# Mutating a minibinder against Protein yippee-like

The target is Protein yippee-like, from Ustilaginomycotina.

Target sequence: MASSSTSASTPSPSSSSWSAMSTSSPFSSQSSSDPLPAPTLDWLPDTAPRYICADCGAHLALQDELISKSFSGRDGKAYLFSSTLNTTLGTKEDRHLLTGIHTVCDVSCKGCGKTLGWYYWKAWEQSQKYKEGKWIMEKVALCKVNAW

Starting binder sequence: WRNYYRRYRRREQREILEMLFNAMENLAEEVKEDPSEEKKRQLEELLEVIENFPVDYGDDAEDQIRRAREVLRAA

Folding the sequences together gives this model.
Amino acid sequence: MASSSTSASTPSPSSSSWSAMSTSSPFSSQSSSDPLPAPTLDWLPDTAPRYICADCGAHLALQDELISKSFSGRDGKAYLFSSTLNTTLGTKEDRHLLTGIHTVCDVSCKGCGKTLGWYYWKAWEQSQKYKEGKWIMEKVALCKVNAW
Amino acid sequence: WRNYYRRYRRREQREILEMLFNAMENLAEEVKEDPSEEKKRQLEELLEVIENFPVDYGDDAEDQIRRAREVLRAA
């Protein structure tokens, strides 16, 4: 006779088992009192040069997506990318940069929450609109992995 | 999928490059007619992005870049 319900805690019954703190079932991992499970992360091919999060190793961008290394962030050099993965976007805000007003939001690593840089939502000057839809990630937040 | 990805990348790079050159031409004209420190910084940043872009853009494009640099220097 099986318990009829399941939960991350021991008191909750399950349809055929008790709560699974252990990994004895295909469904495993955390109790209900723990933080949410780690997000599912995407992978880049091991055969392509790429950038990963310096703190947790999440794959962030192919080298081929790099547009420019000629940007500056608060902690030194910053790189402009046409595409990233395993990133999340924070709240939009307007920033007064030396090249004009831009609407940006912080970019964080999906794997560990580290702030990586910012994403350009809007460039107020026409000459700056090439930045729209692009990611800045600071060099110090990145680790380069070569395919060779 | 690598062949598909390379074709996708080439198209995307061409589109970015077209945006960059259009912005450069417009901004160089603005600096030439009514320079300001903000416009000059915008042109300098844009020229650095273009000059280091990893796509061969040929002699005519290099002449355009050279002329835009001259506008920046003279302003």

All structures and binding outcomes here are computed predictions, not measurements.

## Trial 1: L20F

What consequence does L20F have for predicted binding, compared with the starting design?

Result: Predicted binding becomes weaker. Leu20, in the binder's first helix, rests against the target's Tyr130. With phenylalanine there, the model finds no reliable bound arrangement, perhaps because the rigid ring is too bulky. The starting sequence remains the working design.

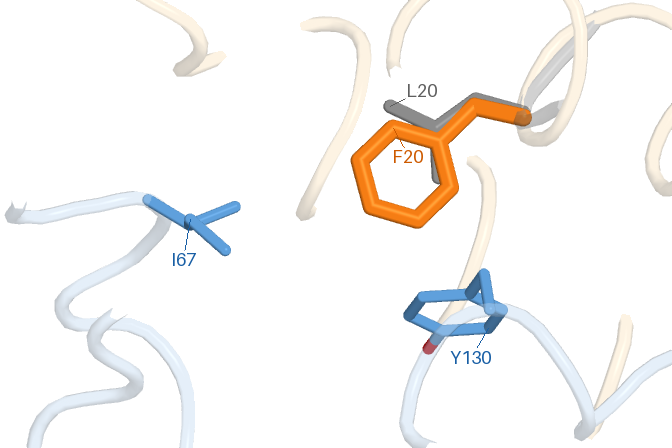
L20F near the target's Ile67 and Tyr130, with the old side chain gray, the new one orange and target residues blue. In every panel, a dashed line is a polar contact in that particular model; the text follows the consensus of the predictions, so the two can differ.

## Trial 2: E38D/E48V/F53L

Does E38D/E48V/F53L make the binder less sticky toward the target?

Result: Yes, it is predicted to be less sticky, and is set aside. In the binder's second helix, Glu38 hydrogen-bonds to the backbone of target Gly100, and Glu48 grazes target Ser70. Binder Phe53, in the following loop, lies against target Ile67. All the replacements are smaller and may reach less well, but the variant cannot be placed with confidence and no single mutation can be blamed.

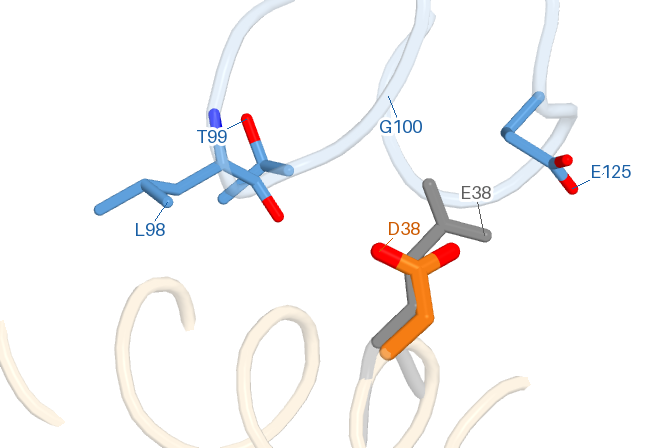
E38D with the target's Leu98, Thr99, Gly100 and Glu125.

## Trial 3: Y5L/R41K/Q42A

Does Y5L/R41K/Q42A hurt or help binding?

Result: It hurts predicted binding, and is dropped. Binder Tyr5, in the first helix, touches target Leu62 and hydrogen-bonds to Glu65. In the second helix, Arg41 only brushes target Leu98 and Thr99, while Gln42 hydrogen-bonds to target Ser127 and the Thr99 backbone. Leucine and alanine side chains cannot make such bonds, which may be why no dependable complex emerges.

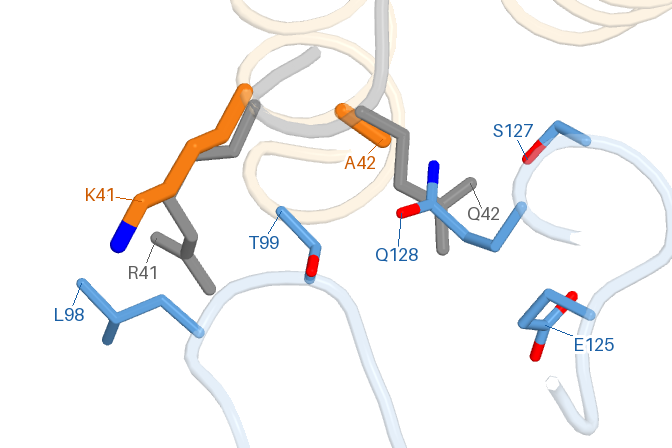
Q42A and R41K with the target's Leu98, Thr99, Ser127 and Gln128.

## Trial 4: E45T

True or false: with E45T, the binder no longer binds as well as the working design.

Result: True, it is predicted to bind less well. Binder Glu45, in the second helix, lies against target Phe71, hydrogen-bonds to Tyr130 and forms a salt bridge with Lys131. Short, uncharged threonine probably cannot replace that network, and the variant has no convincing position on the target. Glu45 stays.

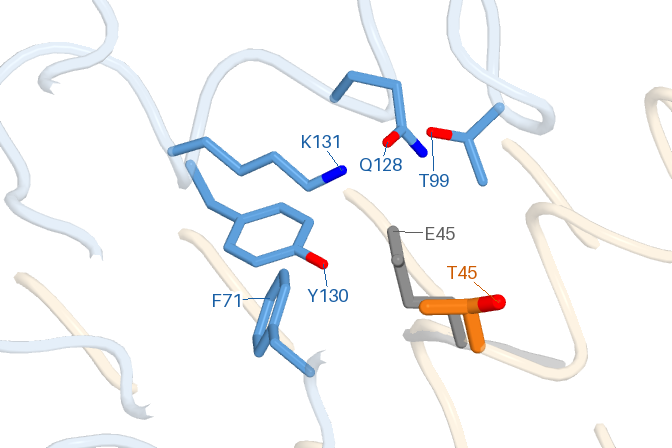
E45T with the target's Phe71, Tyr130 and Lys131.

## Trial 5: R41A

What is the expected affinity change for R41A?

Result: A large predicted increase, making this the working design. Where the binder's long arginine only skims target Leu98 and Thr99, alanine settles against Leu98. New packing also appears between binder Glu38 and target Gly100, binder Gln42 and target Glu125, and binder Glu45 and target Thr99. The small, helix-favoring residue seems to let the second helix sit more snugly.

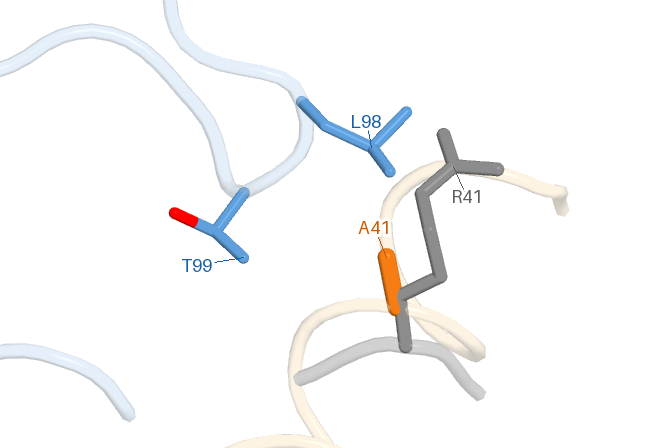
R41A with the target's Leu98 and Thr99.

## Trial 6: A23I

What consequence does A23I have for binding?

Result: Predicted binding becomes much weaker. Binder Ala23, in the first helix, fits against target Ser127. With isoleucine, the model no longer docks the binder reliably, suggesting that there is too little room for a larger, branched side chain. Ala23 stays.

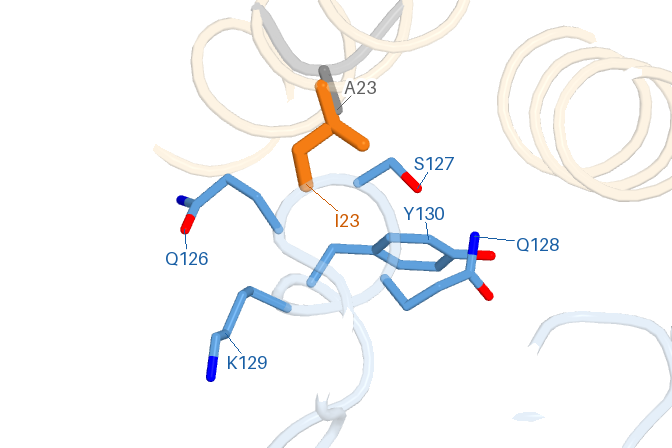
A23I with the target's Ser127, Gln128, Lys129 and Tyr130.

## Trial 7: M19Q/E38Q/N52D

With M19Q/E38Q/N52D, does the binder become less sticky?

Result: No, it is predicted to be stickier, and all three mutations enter the working design. Binder Gln19, in the first helix, keeps methionine's contact with target Tyr130. Binder Gln38 rests on target Thr99 instead of Gly100 and removes a negative charge near target Glu125. Late in the second helix, Asn52 hydrogen-bonds only to target Ser70, whereas Asp52 bonds to Ser68, Ser70 and the backbone of Lys69 and Ser70.

A carboxylate suits this cluster of hydroxyl and backbone donors, though the credit cannot be divided among the mutations. The gain comes despite lost contacts from binder Arg2, Tyr5 and Ala23 to target Thr47, Glu65 and Ser127, respectively.

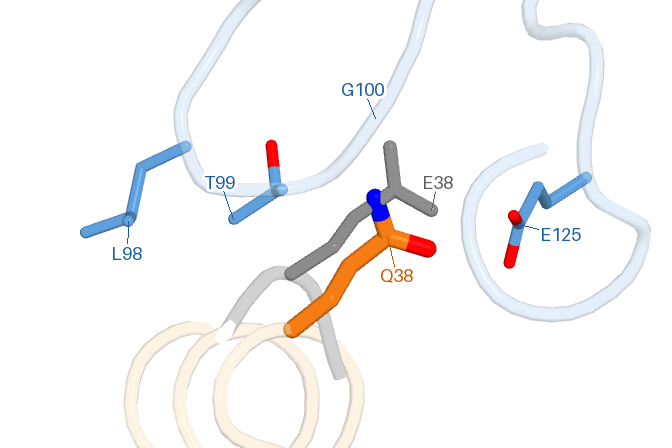
E38Q with the target's Thr99, Gly100 and Glu125.

## Trial 8: E48M

Does E48M hurt or help binding?

Result: Neither, by prediction. Binder Glu48 now rests against target Ser70, and methionine does the same, so this contact appears not to need a charge. The working design keeps Glu48.

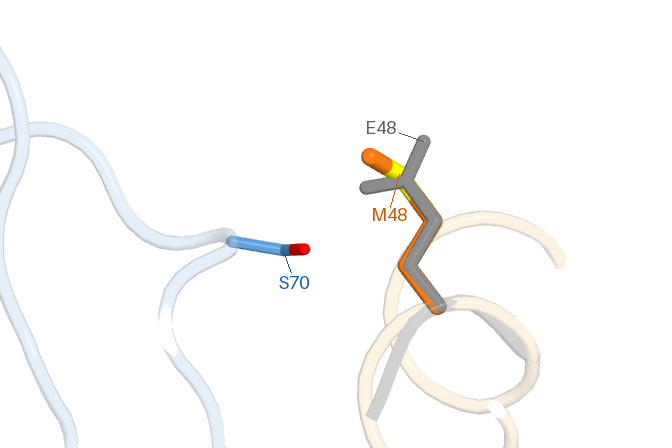
E48M with the target's Ser70.

## Trial 9: L20V

True or false: with L20V, the binder no longer binds as well as the working design.

Result: False; it is predicted to bind about as well. Valine keeps leucine's contact with target Tyr130, so a smaller aliphatic group seems sufficient. Other contacts shuffle without net benefit: binder Ala23, for example, takes over from Leu27 against target Ser127. Leu20 stays.

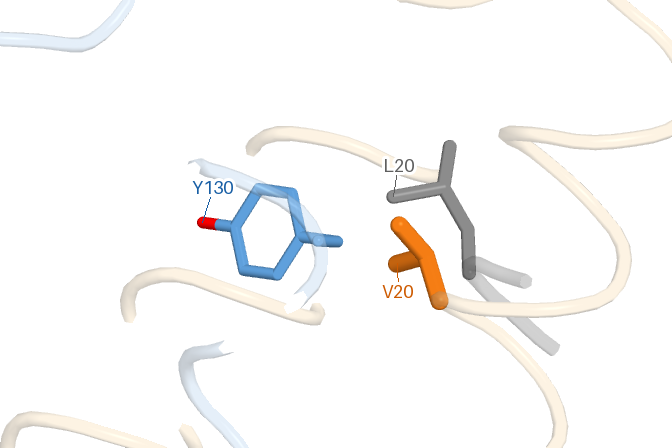
L20V with the target's Tyr130.

## Trial 10: E12K

What is the expected affinity change for E12K?

Result: None to speak of is predicted. Binder Glu12, in the first helix, grazes target Ser82, and lysine finds no lasting partner. Other contacts appear, including a salt bridge from binder Arg9 to target Asp64, but bring no overall gain. The mutation is not kept.

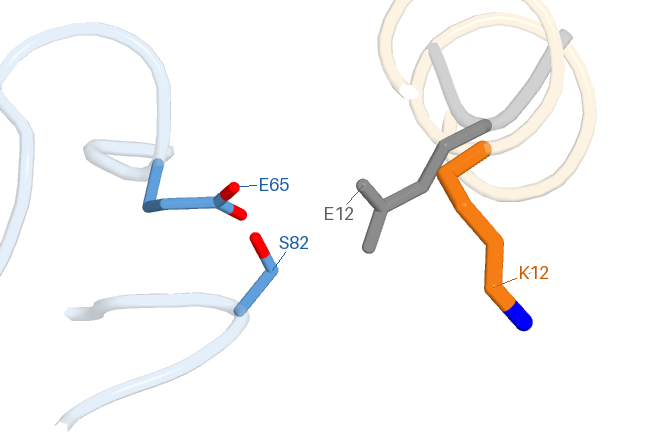
E12K with the target's Glu65 and Ser82.

## Trial 11: Q19E

What consequence does Q19E have for binding?

Result: Predicted binding is essentially unchanged. Like glutamine, binder Glu19 lies against target Tyr130, and it adds a salt bridge to Lys134. The cost of stripping water from the charges may offset their attraction. Gln19 stays.

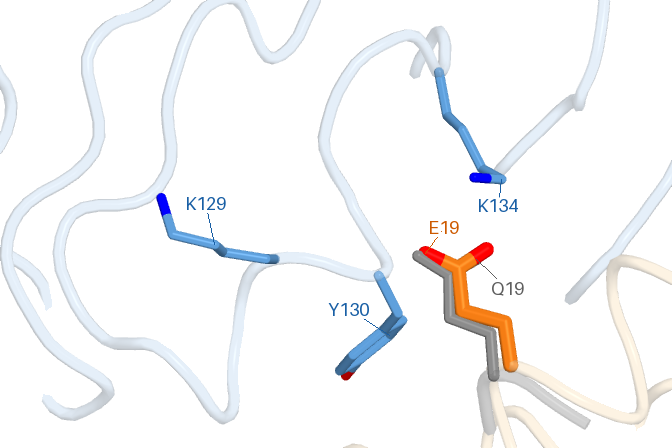
Q19E with the target's Lys129, Tyr130 and Lys134.

## Trial 12: Q42M

Does Q42M leave the binder less sticky toward the target?

Result: Yes, it is predicted to be less sticky. Binder Gln42 hydrogen-bonds to target Glu125, Ser127 and the Thr99 backbone. Methionine fills the space against target Thr99, Glu125 and Gln128 but makes none of those bonds, and binder Gln38 loses touch with Thr99. This polar site appears to need more than a matching shape, so Gln42 stays.

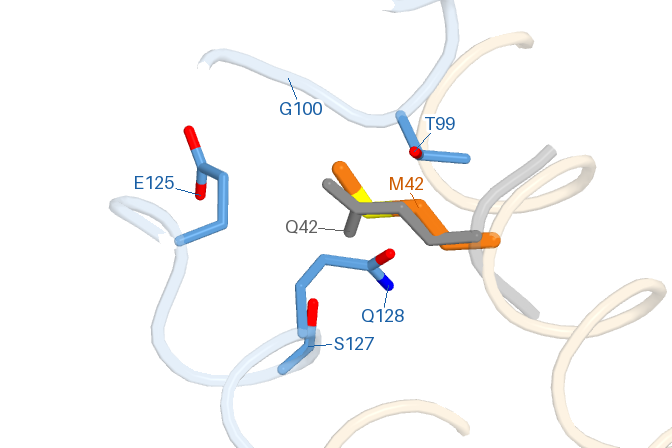
Q42M with the target's Thr99, Glu125, Ser127 and Gln128.

## Trial 13: L20M

Does L20M hurt or help binding?

Result: Neither; predicted binding is about the same, and Leu20 stays. Methionine lies against target Tyr130 as leucine does. Taken with the valine and phenylalanine variants, this suggests that the position accepts small or flexible nonpolar side chains more readily than a ring.

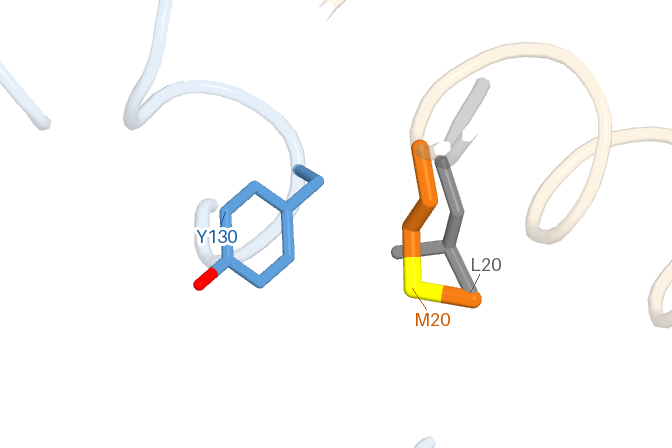
L20M with the target's Tyr130.

## Trial 14: Q38R

True or false: with Q38R, the binder no longer binds as well as the working design.

Result: False; predicted binding is about equal. Arginine keeps glutamine's contact with target Thr99 and adds a salt bridge to Glu125. Pinning down so flexible a side chain may cost as much as the pairing earns. Gln38 stays.

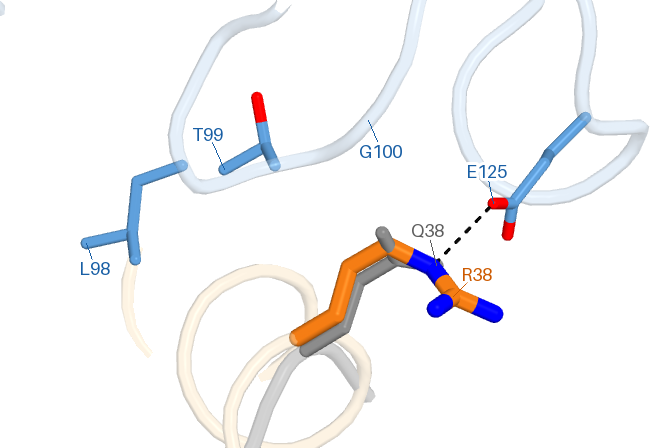
Q38R with the target's Thr99, Gly100 and Glu125.

## Trial 15: L46V

What is the expected affinity change for L46V?

Result: A predicted increase, so Val46 joins the working design. At this second-helix position, both leucine and valine rest on target Tyr130. The new contacts lie along the first helix: binder Tyr5 hydrogen-bonds to target Glu65, and binder Ile16 and Ala23 meet target Lys134 and Ser127, respectively. The smaller residue may ease the fit around Tyr130, but the same contacts appear with L20V without a gain, so they do not fully explain the result.

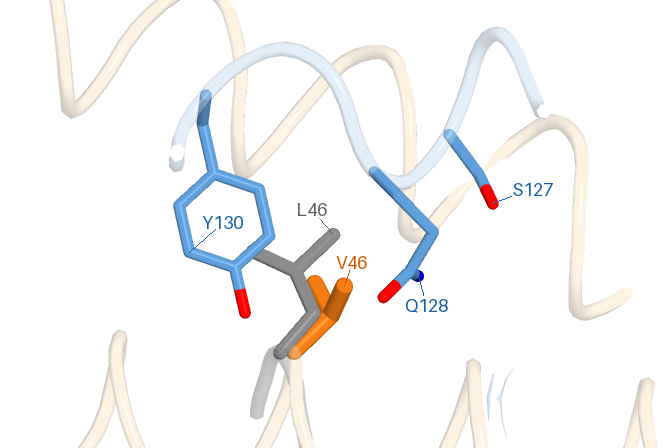
L46V with the target's Ser127, Gln128 and Tyr130.

## Trial 16: Q19D/E45V/V49L

What consequence does Q19D/E45V/V49L have for binding?

Result: Predicted binding becomes much weaker, with no trustworthy bound arrangement, and the variant is dropped. Q19D shortens a side chain that touches target Tyr130. E45V removes the carboxylate that bonds to target Tyr130 and Lys131. V49L enlarges a second-helix residue nestled among target Ser68, Phe71 and Tyr130. The E45T result makes position 45 a likely contributor, but all three may matter.

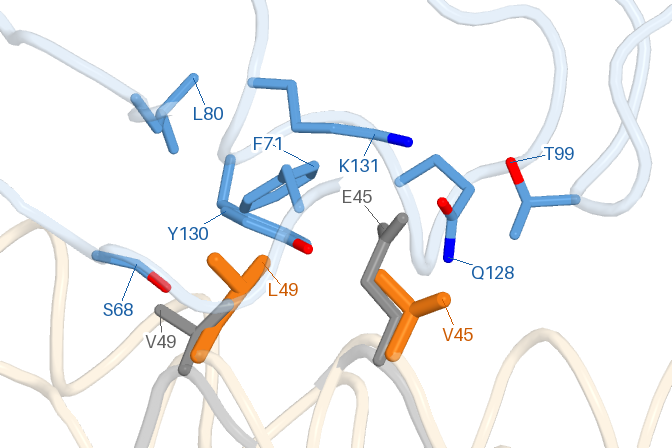
E45V and V49L with the target's Ser68, Phe71, Tyr130 and Lys131.

## Trial 17: E12R/E45D/D52I

With E12R/E45D/D52I, does the binder become less sticky?

Result: Yes, it is predicted to be far less sticky, and is set aside. Binder Arg12 turns an unfavorable approach to target Glu65 into a salt bridge. Binder Asp45 keeps the bonds to target Tyr130 and Lys131 but loses glutamate's packing against Phe71 and Lys131. Binder Ile52 touches target Ser68 but gives up aspartate's hydrogen bonds, and binder Val46 loses contact with target Tyr130. Together, these losses seem to outweigh the new charge pair.

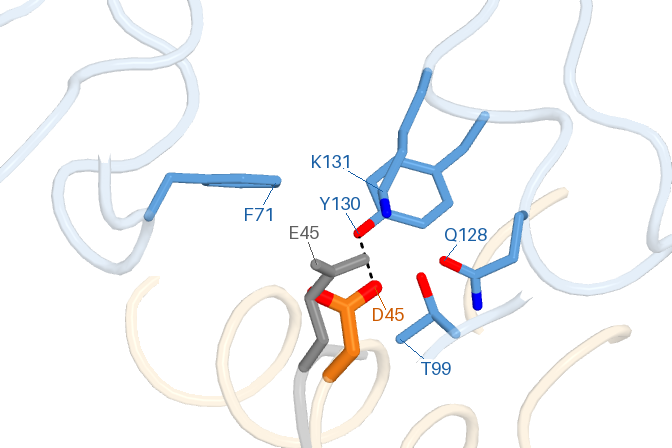
E45D with the target's Phe71, Tyr130 and Lys131.

## Trial 18: W1Q

Does W1Q hurt or help binding?

Result: Neither, by prediction. Trp1, at the binder's loose end, touches target Pro45 in the starting design but has no persistent partner in the working design. Glutamine has none either, and the mutation is not kept.

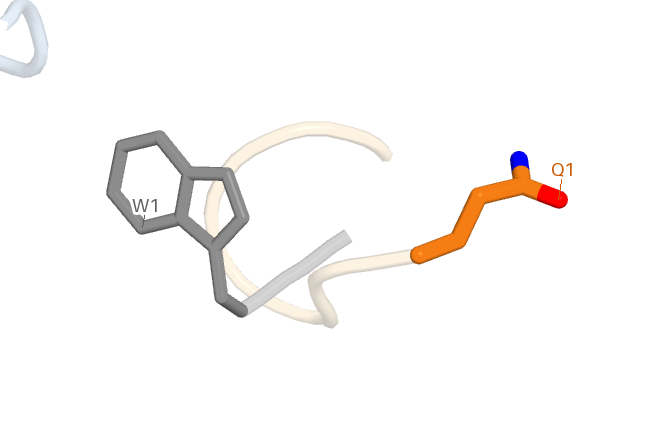
W1Q, with no target residue close enough to be drawn.

## What this target wants from a binder

The best design is the one from trial 15, which carries M19Q/E38Q/R41A/L46V/N52D. It is predicted to bind far better than the starting design, with a confidently modelled interface.

Final binder sequence: WRNYYRRYRRREQREILEQLFNAMENLAEEVKEDPSEQKKAQLEEVLEVIEDFPVDYGDDAEDQIRRAREVLRAA

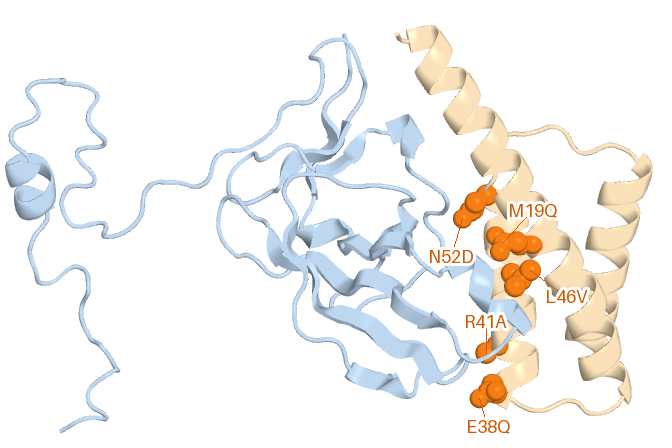
The final complex, with the target pale blue, the binder pale orange and side chains that differ from the start as orange spheres.

The predictions favor a close fit around target Tyr130, which binder Gln19, Leu20, Val46 and Val49 surround. Modest aliphatic side chains suit this patch: valine does better than leucine at position 46, and leucine, valine or methionine serves at position 20. Alanine is favored at position 23, against target Ser127, and at position 41, against target Leu98.

They also favor polar side chains of the right reach on the second helix. Binder Gln42 bonds to target Ser127 and the Thr99 backbone, while binder Glu45 ties together target Phe71, Tyr130 and Lys131. Binder Asp52 engages the target's loop from Ser68 to Ser70, though its benefit is never tested alone. On the first helix, Tyr5 and Arg9 hold target Glu65 in the model, but neither is varied by itself.

The predictions argue against added bulk at binder position 23, phenylalanine at 20, arginine at 41, and giving up the polar bonds of Gln42 or Glu45. Binder positions 1, 12, 19, 38 and 48 tolerate some substitutions, but extra salt bridges from 19 or 38 bring no predicted gain.